Mutating a nanobody against a putative quinol monooxygenase

The target is a putative quinol monooxygenase from Thermodesulfobacteriota.

Target sequence: MNNNLVFTVQFDIKPEYISIFEKSLLHILNNMSAEDTFVSCYLDKNLSNETRYILYEIWNEPSVEAFIENQGSKEYRTEFNENIDNWTSSEKKVTMLAPVQEWHK

Starting nanobody, numbered sequentially along the chain: EVQLVESGGGLVQAGGSLRLSCAASGFTVRDSIAYWYRQAPGKEREWVAAIYSDGELEYADSVKGRFTISRDNSKNTVYLQMNSLKPEDTAVYYCNVNVRASSGRLVGYWGQGTQVTVSS

Folding the sequences together gives this model.
Amino acid sequence: MNNNLVFTVQFDIKPEYISIFEKSLLHILNNMSAEDTFVSCYLDKNLSNETRYILYEIWNEPSVEAFIENQGSKEYRTEFNENIDNWTSSEKKVTMLAPVQEWHK
Amino acid sequence: EVQLVESGGGLVQAGGSLRLSCAASGFTVRDSIAYWYRQAPGKEREWVAAIYSDGELEYADSVKGRFTISRDNSKNTVYLQMNSLKPEDTAVYYCNVNVRASSGRLVGYWGQGTQVTVSS
Repeated sequence: MNNNLVFTVQFDIKPEYISIFEKSLLHILNNMSAEDTFVSCYLDKNLSNETRYILYEIWNEPSVEAFIENQGSKEYRTEFNENIDNWTSSEKKVTMLAPVQEWHK
Repeated sequence: EVQLVESGGGLVQAGGSLRLSCAASGFTVRDSIAYWYRQAPGKEREWVAAIYSDGELEYADSVKGRFTISRDNSKNTVYLQMNSLKPEDTAVYYCNVNVRASSGRLVGYWGQGTQVTVSS
């Protein structure tokens, strides 16, 4: 019941689409950060391959199925979802994670 | 300590005006990316307006021409001027401000919201 849903999403973006991808992605991320079950998200680029973006997401959702049901139909996700396949150089990669431990200073 | 505090909400008749304020403490709004969002009962929180770090402005179609977002760096405050208010503008209004942290990331902060009620 208390476990957060934790996962990463990796996007590999064609260079000519980076600007529109970043704008569209930030629109989603801003909206999702206001959701009641949102906990945190880090967006980073790979230093050795600056066309590769990695999100680390934490949600207070009980399961992947609950997340998809509750968040997947959000109107603000539609435009990104319809276009993302055109912008990527490879299929996005989603990796589900189990939380273990965190430290903060 | 970081805080965003919205104020200026209230009850107003249709056709009226309100100015919302979003006062920041613990960080500067200079060069930030700031947004206003709103959430009506039973609805998703929806984007309303943005002011970008370079001063560019953007508005949702539903508020274009009626609402104006602005930033006053000397008062460390973001504003939403709402004119020609309609009953469908009734919602809790939230500000969201994104600033570059020492980590190099933009960090987004939310206020607690201020209620706007527009009666017909």

Every structure and every effect on binding described here comes from computation, not from an experiment.

Round 1 makes the mutations N96D, N98I and R105Q in the binder's CDR3, and is predicted to impair binding severely. In the starting design, Asn96 and Asn98 only graze the target's Asn30, while Arg105 lies against target Tyr42 and forms a salt bridge with target Asp44. Glutamine cannot keep that charge pairing, but the variant has no reliable placement on the target, so the cause is uncertain. The starting design remains the incumbent.

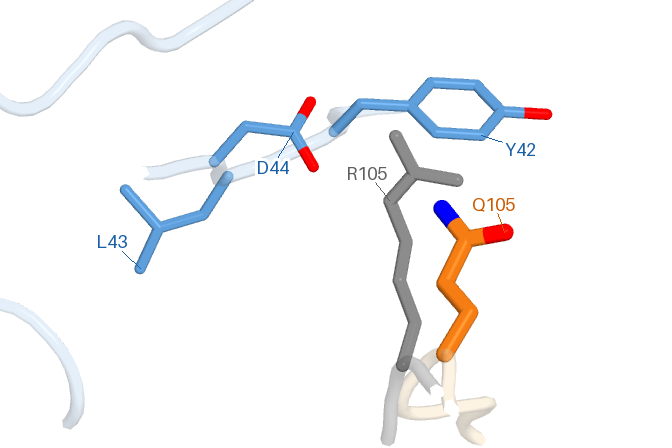
R105Q overlaid on the earlier pose near target Tyr42, Leu43 and Asp44, with the old side chain gray, the new one orange and target residues blue. Only one of the repeated predictions is pictured each time, with dashes for its possible hydrogen bonds; the discussion ignores those that don't recur across predictions.

Round 2 pairs E58D with N96L, and the modelled interaction gets stronger. Binder position 58, in CDR2, makes no steady contact with either acid. Leu96 packs against target Asn30, which the asparagine hardly touched, and the binder's framework Tyr37 gains a hydrogen bond to the same residue. A snugger fit against this target helix is a plausible reason, though neither mutation is tested alone. Both are carried forward.

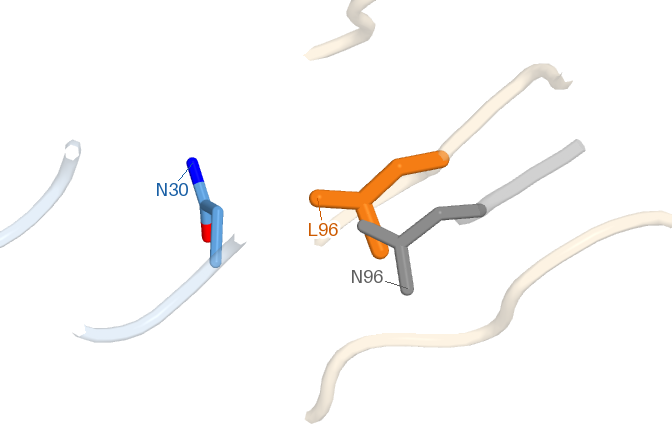
N96L beside target Asn30.

Round 3 tries Y35Q and L96R, which are expected to hurt badly. The incumbent's Tyr35, in CDR1, and Leu96 both rest on target Asn30. Two flexible polar side chains may be poor substitutes for that packing, but there is no trustworthy pose to inspect. The incumbent stays.

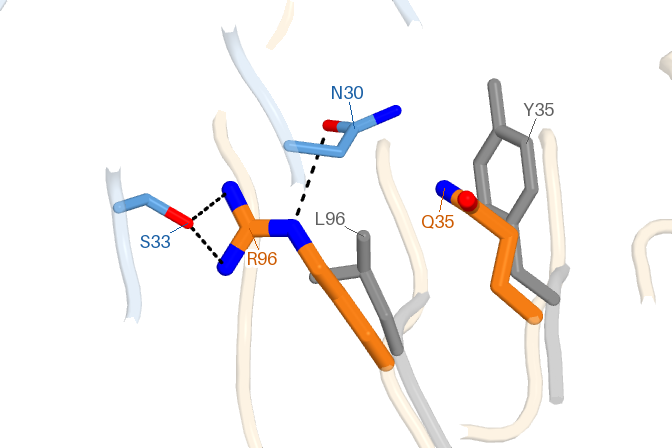
Y35Q and L96R with target Asn30 and Ser33.

Round 4 introduces Y35F and D54S, and is predicted to improve binding. Without its hydroxyl, the binder's ring at 35 shifts from target Asn30 to target Leu26, a natural partner for a nonpolar group. Binder position 54 has no lasting contact before or after, and binder Tyr37 stops packing on target Asn31. The hydrophobic pairing is the more visible candidate for the gain. Both mutations join the incumbent.

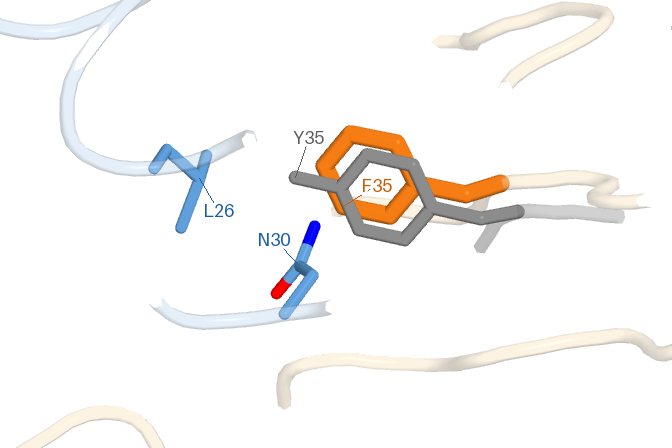
Y35F with target Leu26 and Asn30.

Round 5 combines A34M with the reversions F35Y and L96N, and the modelled interaction gets much weaker. Binder Ala34 has no steady contact to lose, whereas Phe35 and Leu96 sit on target Leu26 and Asn30, respectively. Making both more polar may be the problem, although the variant cannot be placed with confidence. It is discarded.

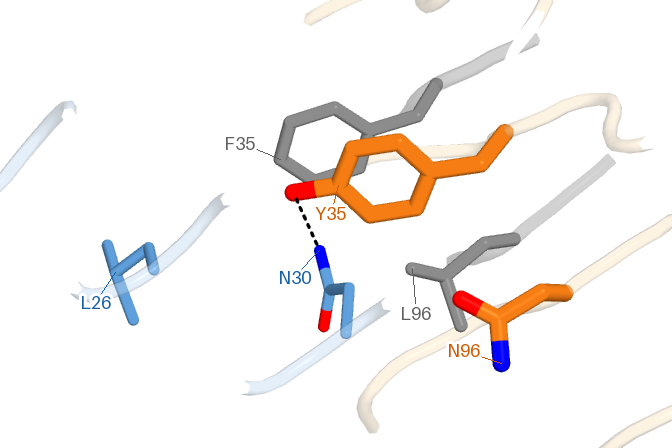
F35Y and L96N near target Leu26 and Asn30.

Round 6 tests A34M alone, and predicted binding is essentially unchanged. Neither side chain at this CDR1 position engages the target, though binder Glu44 gains packing on target Tyr76 and binder Arg45 on target Ala34. This points to the two reversions as the likelier source of the previous round's loss. The incumbent is retained.

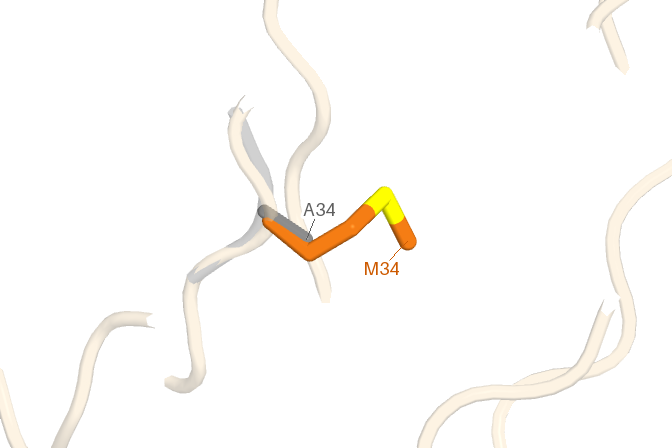
A34M, with no target residue close enough to draw.

Round 7 brings F35W, V99Y and A101G, which together are predicted to boost binding. Binder Trp35 keeps the contact with target Leu26, and binder Glu44 picks up packing on target Tyr76. The two CDR3 positions have no steady contact in either design. Tryptophan's broader ring may cover the helix better, but its share of the gain is not isolated. All three mutations are kept.

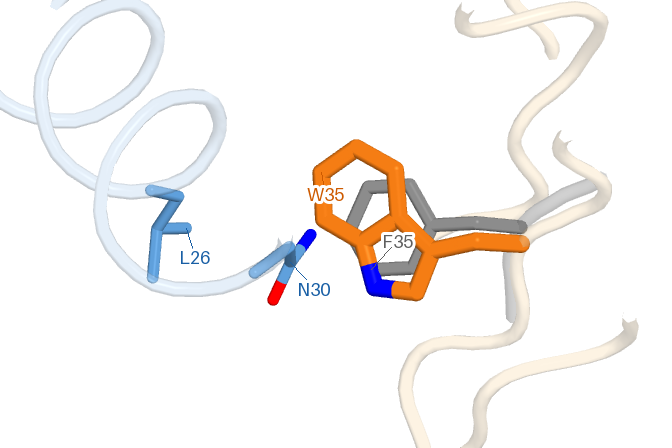
F35W with target Leu26 and Asn30.

Round 8 applies A34M to the new incumbent, and it is expected to help. Binder Met34 still makes no steady contact. Elsewhere, target Lys23 trades its salt bridge with binder Glu56 for one with binder Asp58. The contacts do not clearly explain the gain, and an indirect effect on the neighboring loops is only a guess. Met34 is carried forward, a reminder that a mutation's effect can depend on its background.

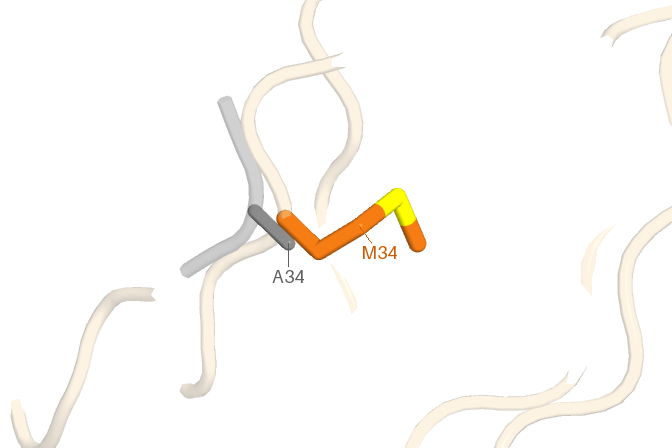
A34M, without any target residue near enough to show.

Round 9 makes D58W and L96K, and is predicted to diminish binding sharply. Tryptophan cannot replace binder Asp58 in the salt bridge to target Lys23, and lysine puts a charge where binder Leu96 packed on target Asn30. No dependable pose emerges to distinguish these possible costs, and neither mutation is kept.

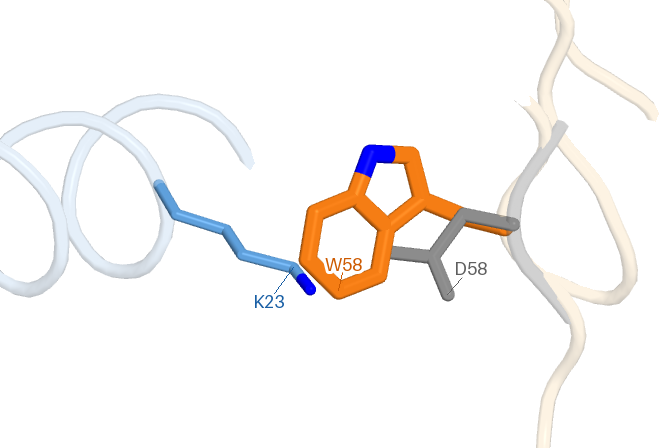
D58W overlaid on the earlier pose beside target Lys23.

Round 10 couples D58W with N98W, and the modelled interaction gets far weaker. Binder Trp98 packs on target Leu26 and Asn30, which the asparagine only brushed, and hydrogen bonds to the latter. However, the salt bridge from binder position 58 is gone, binder Trp35 loses target Leu26 and His27, and binder Tyr37 loses its hydrogen bond to that histidine. The new ring may compete with Trp35 for the same surface. The incumbent holds.

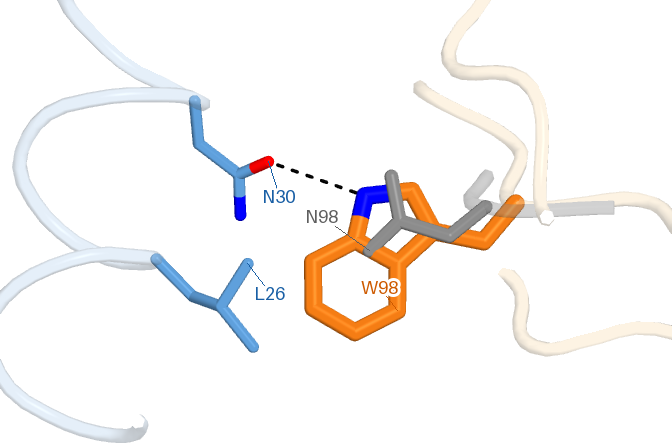
N98W with target Leu26 and Asn30.

Round 11 restores two starting residues through W35Y and S54D, and is predicted to impair binding. Where binder Trp35 covered target Leu26 and His27, tyrosine packs on and hydrogen bonds to target Asn30. Binder position 54 remains out of steady contact. As in round 4, a ring on the leucine appears preferable, although position 54 changes both times. The variant is dropped.

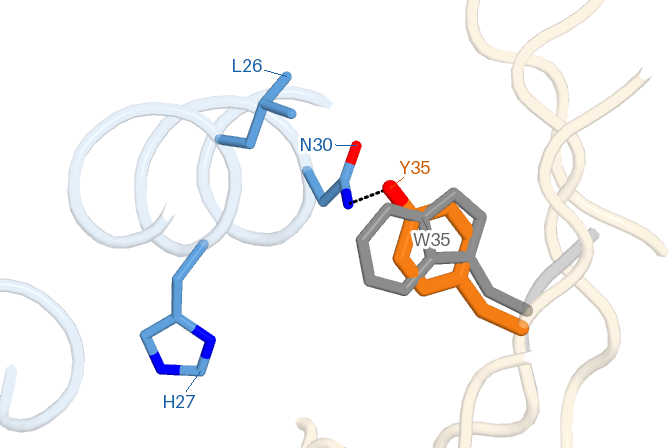
W35Y with target Leu26, His27 and Asn30.

Round 12 tests W35V by itself, and the modelled interaction gets weaker. Valine makes no steady contact, presumably being too short to reach target Leu26 and His27. Binder Tyr37, Trp47 and Asn98 gain contacts with target His27, Leu26 and Asn30, respectively, while binder Arg45 leaves target Ala34. The rearrangement does not compensate, giving direct support to Trp35, which stays.

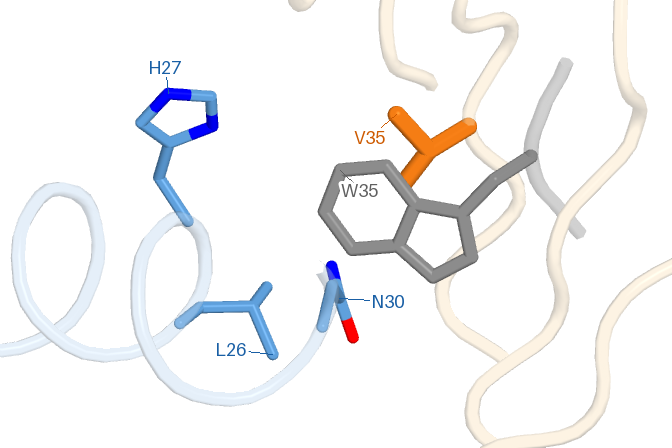
W35V near target Leu26, His27 and Asn30.

Round 13 combines I33V, D58A and R105W, and is expected to hurt considerably. Binder Trp105 packs on target Tyr42 and Asp44, with hydrogen bonds to that aspartate and the backbone of target Leu43. Yet the binder gives up its salt bridges at 58 and 105, and position 33 loses a faint touch on target Leu26. Binder Tyr52 and Glu56 take over at target Lys23, but the lost charge pairs may matter more than these additions. Nothing is carried forward.

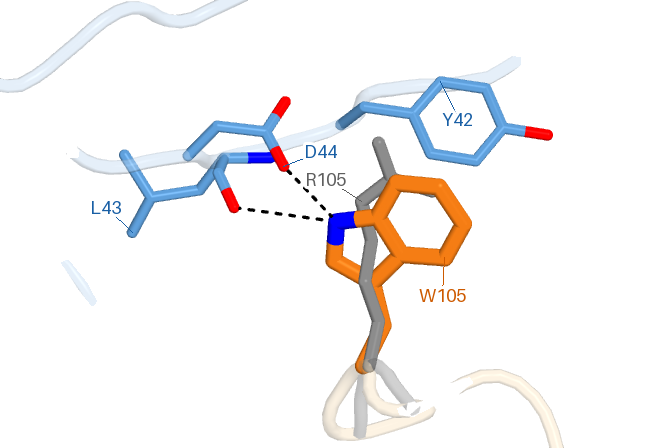
R105W with target Tyr42, Leu43 and Asp44.

Round 14 changes the same positions with I33F, D58E and R105P, and is predicted to diminish binding greatly. Glutamate preserves the charge facing target Lys23, while phenylalanine adds bulk near target Leu26. Proline cannot pair with target Asp44 as arginine did, and it restricts the CDR3 backbone. With no credible pose, these remain possibilities, and the incumbent stands.

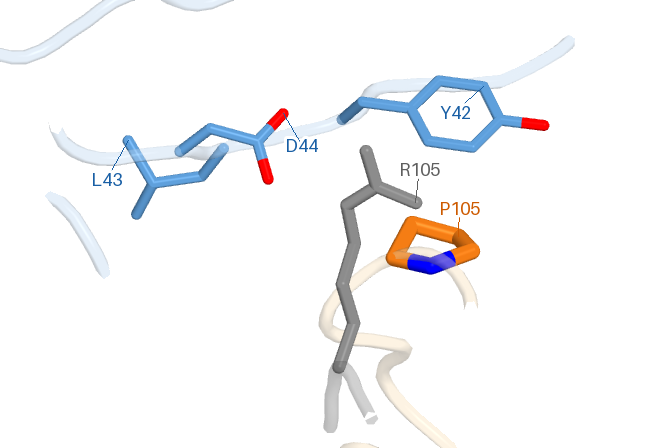
R105P near target Tyr42, Leu43 and Asp44.

Round 15 tries L96E and N98T, and the modelled interaction becomes much weaker. Binder Glu96 hydrogen bonds to target Asn30 in place of leucine's packing, Thr98 is as marginal as the asparagine was, and binder Arg45 loses target Ala34. A hydrogen bond may not repay the cost of pulling a carboxylate away from water. Both mutations are rejected.

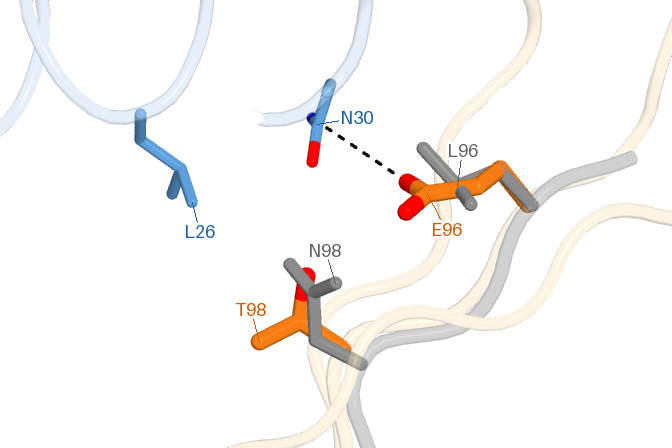
L96E and N98T with target Leu26 and Asn30.

Round 16 introduces W35D and L96H, and is predicted to impair binding heavily. Binder His96 still packs on target Asn30, and binder Asn98 gains a hydrogen bond there. Binder Asp35 merely skims that residue, however, abandoning target Leu26 and His27. Replacing a broad ring with a small acid probably contributes to the loss. The incumbent is unchanged.

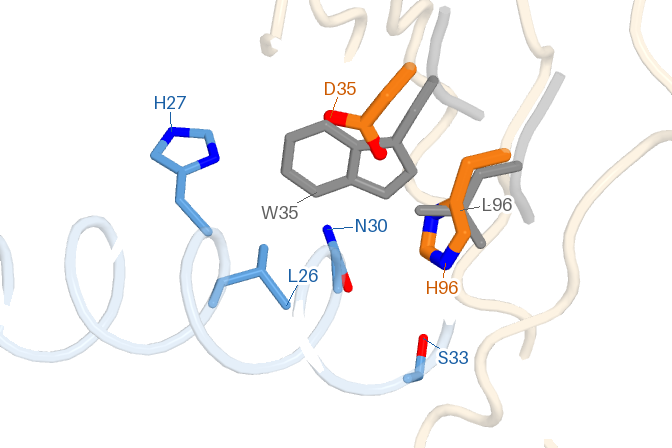
W35D and L96H with target Leu26, His27, Asn30 and Ser33.

Round 17 pairs W35S with R105K, which is expected to hurt a great deal. Binder Ser35 has no steady contact, and Lys105 keeps the salt bridge to target Asp44 but not the packing on target Tyr42. Among other shifts, binder Tyr37 loses its bond to target His27, and target Lys23 passes from binder Asp58 to Glu56. Both mutations remove a flat packing surface, a plausible cost, and neither is kept.

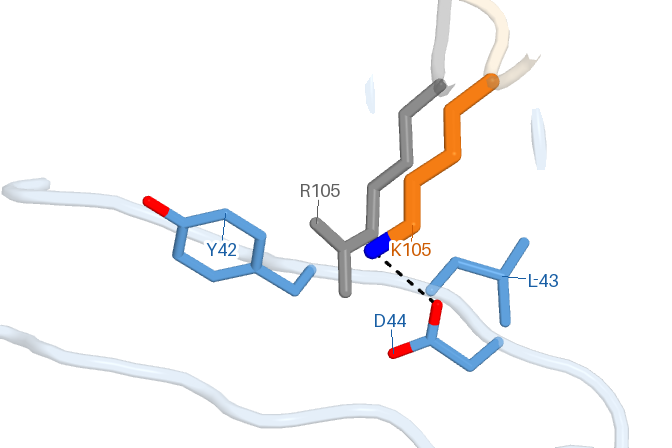
R105K beside target Tyr42, Leu43 and Asp44.

Round 18 makes D58Q and L96V, and the modelled interaction weakens. The binder's neutral Gln58 lets go of target Lys23, and its shorter Val96 scarcely reaches target Asn30. Binder Glu56 and Asn98 form polar contacts with those two residues, but binder Tyr37 loses its bond to target His27. Reach may matter at position 96 alongside nonpolar character, though the lost charge confounds the comparison. The incumbent stays.

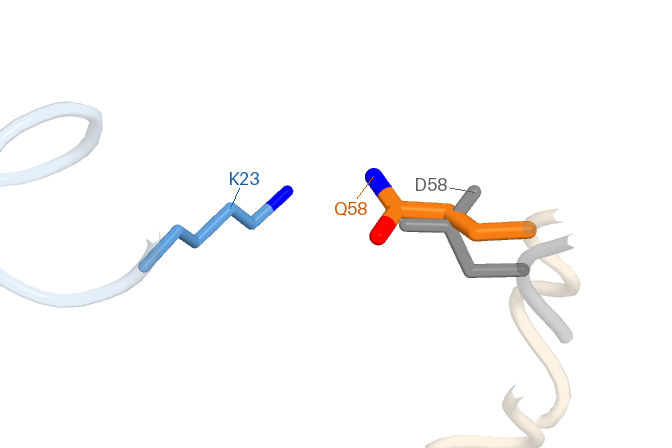
D58Q beside target Lys23.

Round 19 combines W35Y, L96N and N98L, and is predicted to diminish binding steeply. Binder Leu98 gains packing on target Leu26, but Tyr35 and Asn96 make only glancing contacts with the helix, and binder Tyr37 again loses its bond to target His27. The added packing apparently cannot replace that of Trp35 and Leu96, and the variant is set aside.

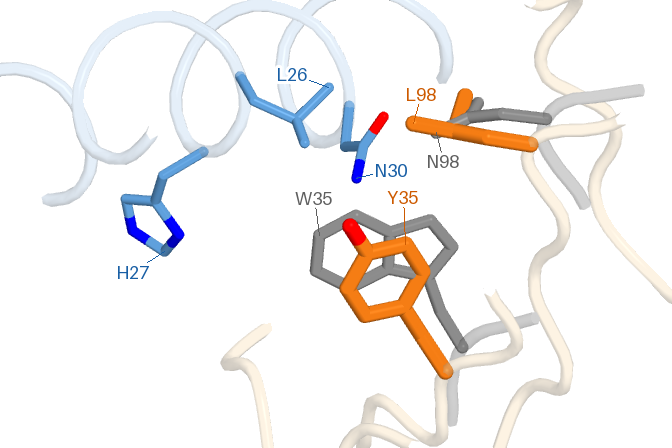
W35Y and N98L with target Leu26, His27 and Asn30.

The best design overall is the one from round 8, carrying A34M, Y35W, D54S, E58D, N96L, V99Y and A101G. It is predicted to bind far better than the start, and its interface is modelled with confidence.

Final sequence: EVQLVESGGGLVQAGGSLRLSCAASGFTVRDSIMWWYRQAPGKEREWVAAIYSSGELDYADSVKGRFTISRDNSKNTVYLQMNSLKPEDTAVYYCLVNYRGSSGRLVGYWGQGTQVTVSS

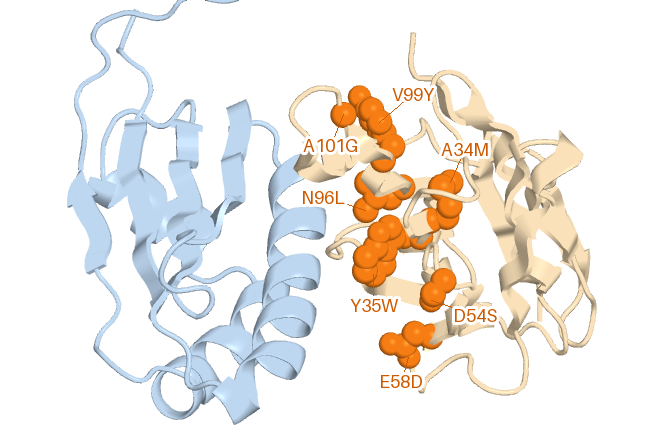
The final complex, with the target pale blue, the binder pale orange and side chains that differ from the start shown as orange spheres.

For this target, the predictions favor close packing along the helix that bears Leu26, His27 and Asn30. The binder does best with a large aromatic at 35, ideally tryptophan, over the first two, and leucine at 96 against the third. Its Tyr37 adds hydrogen bonds to target His27 and Asn30, and its Trp47 rests on the histidine. Other framework residues extend the interface: binder Arg45 and Trp110 meet target Ala34, Trp110 also bonds to target Ser33, and binder Glu44 lies along target Lys74 to Tyr76. These framework positions are never mutated, so their preferences are untested.

The predictions also favor two charge pairs, binder Asp58 with target Lys23 and binder Arg105 with target Asp44, the arginine also packing on target Tyr42. The evidence for these, as for Leu96, comes from combined mutations. Binder Met34 is expected to help in the final background despite making no steady contact. The changes to avoid are small or more polar side chains at 35, polar or charged ones at 96, and combinations that sacrifice existing packing or salt bridges for new contacts at 98 or 105.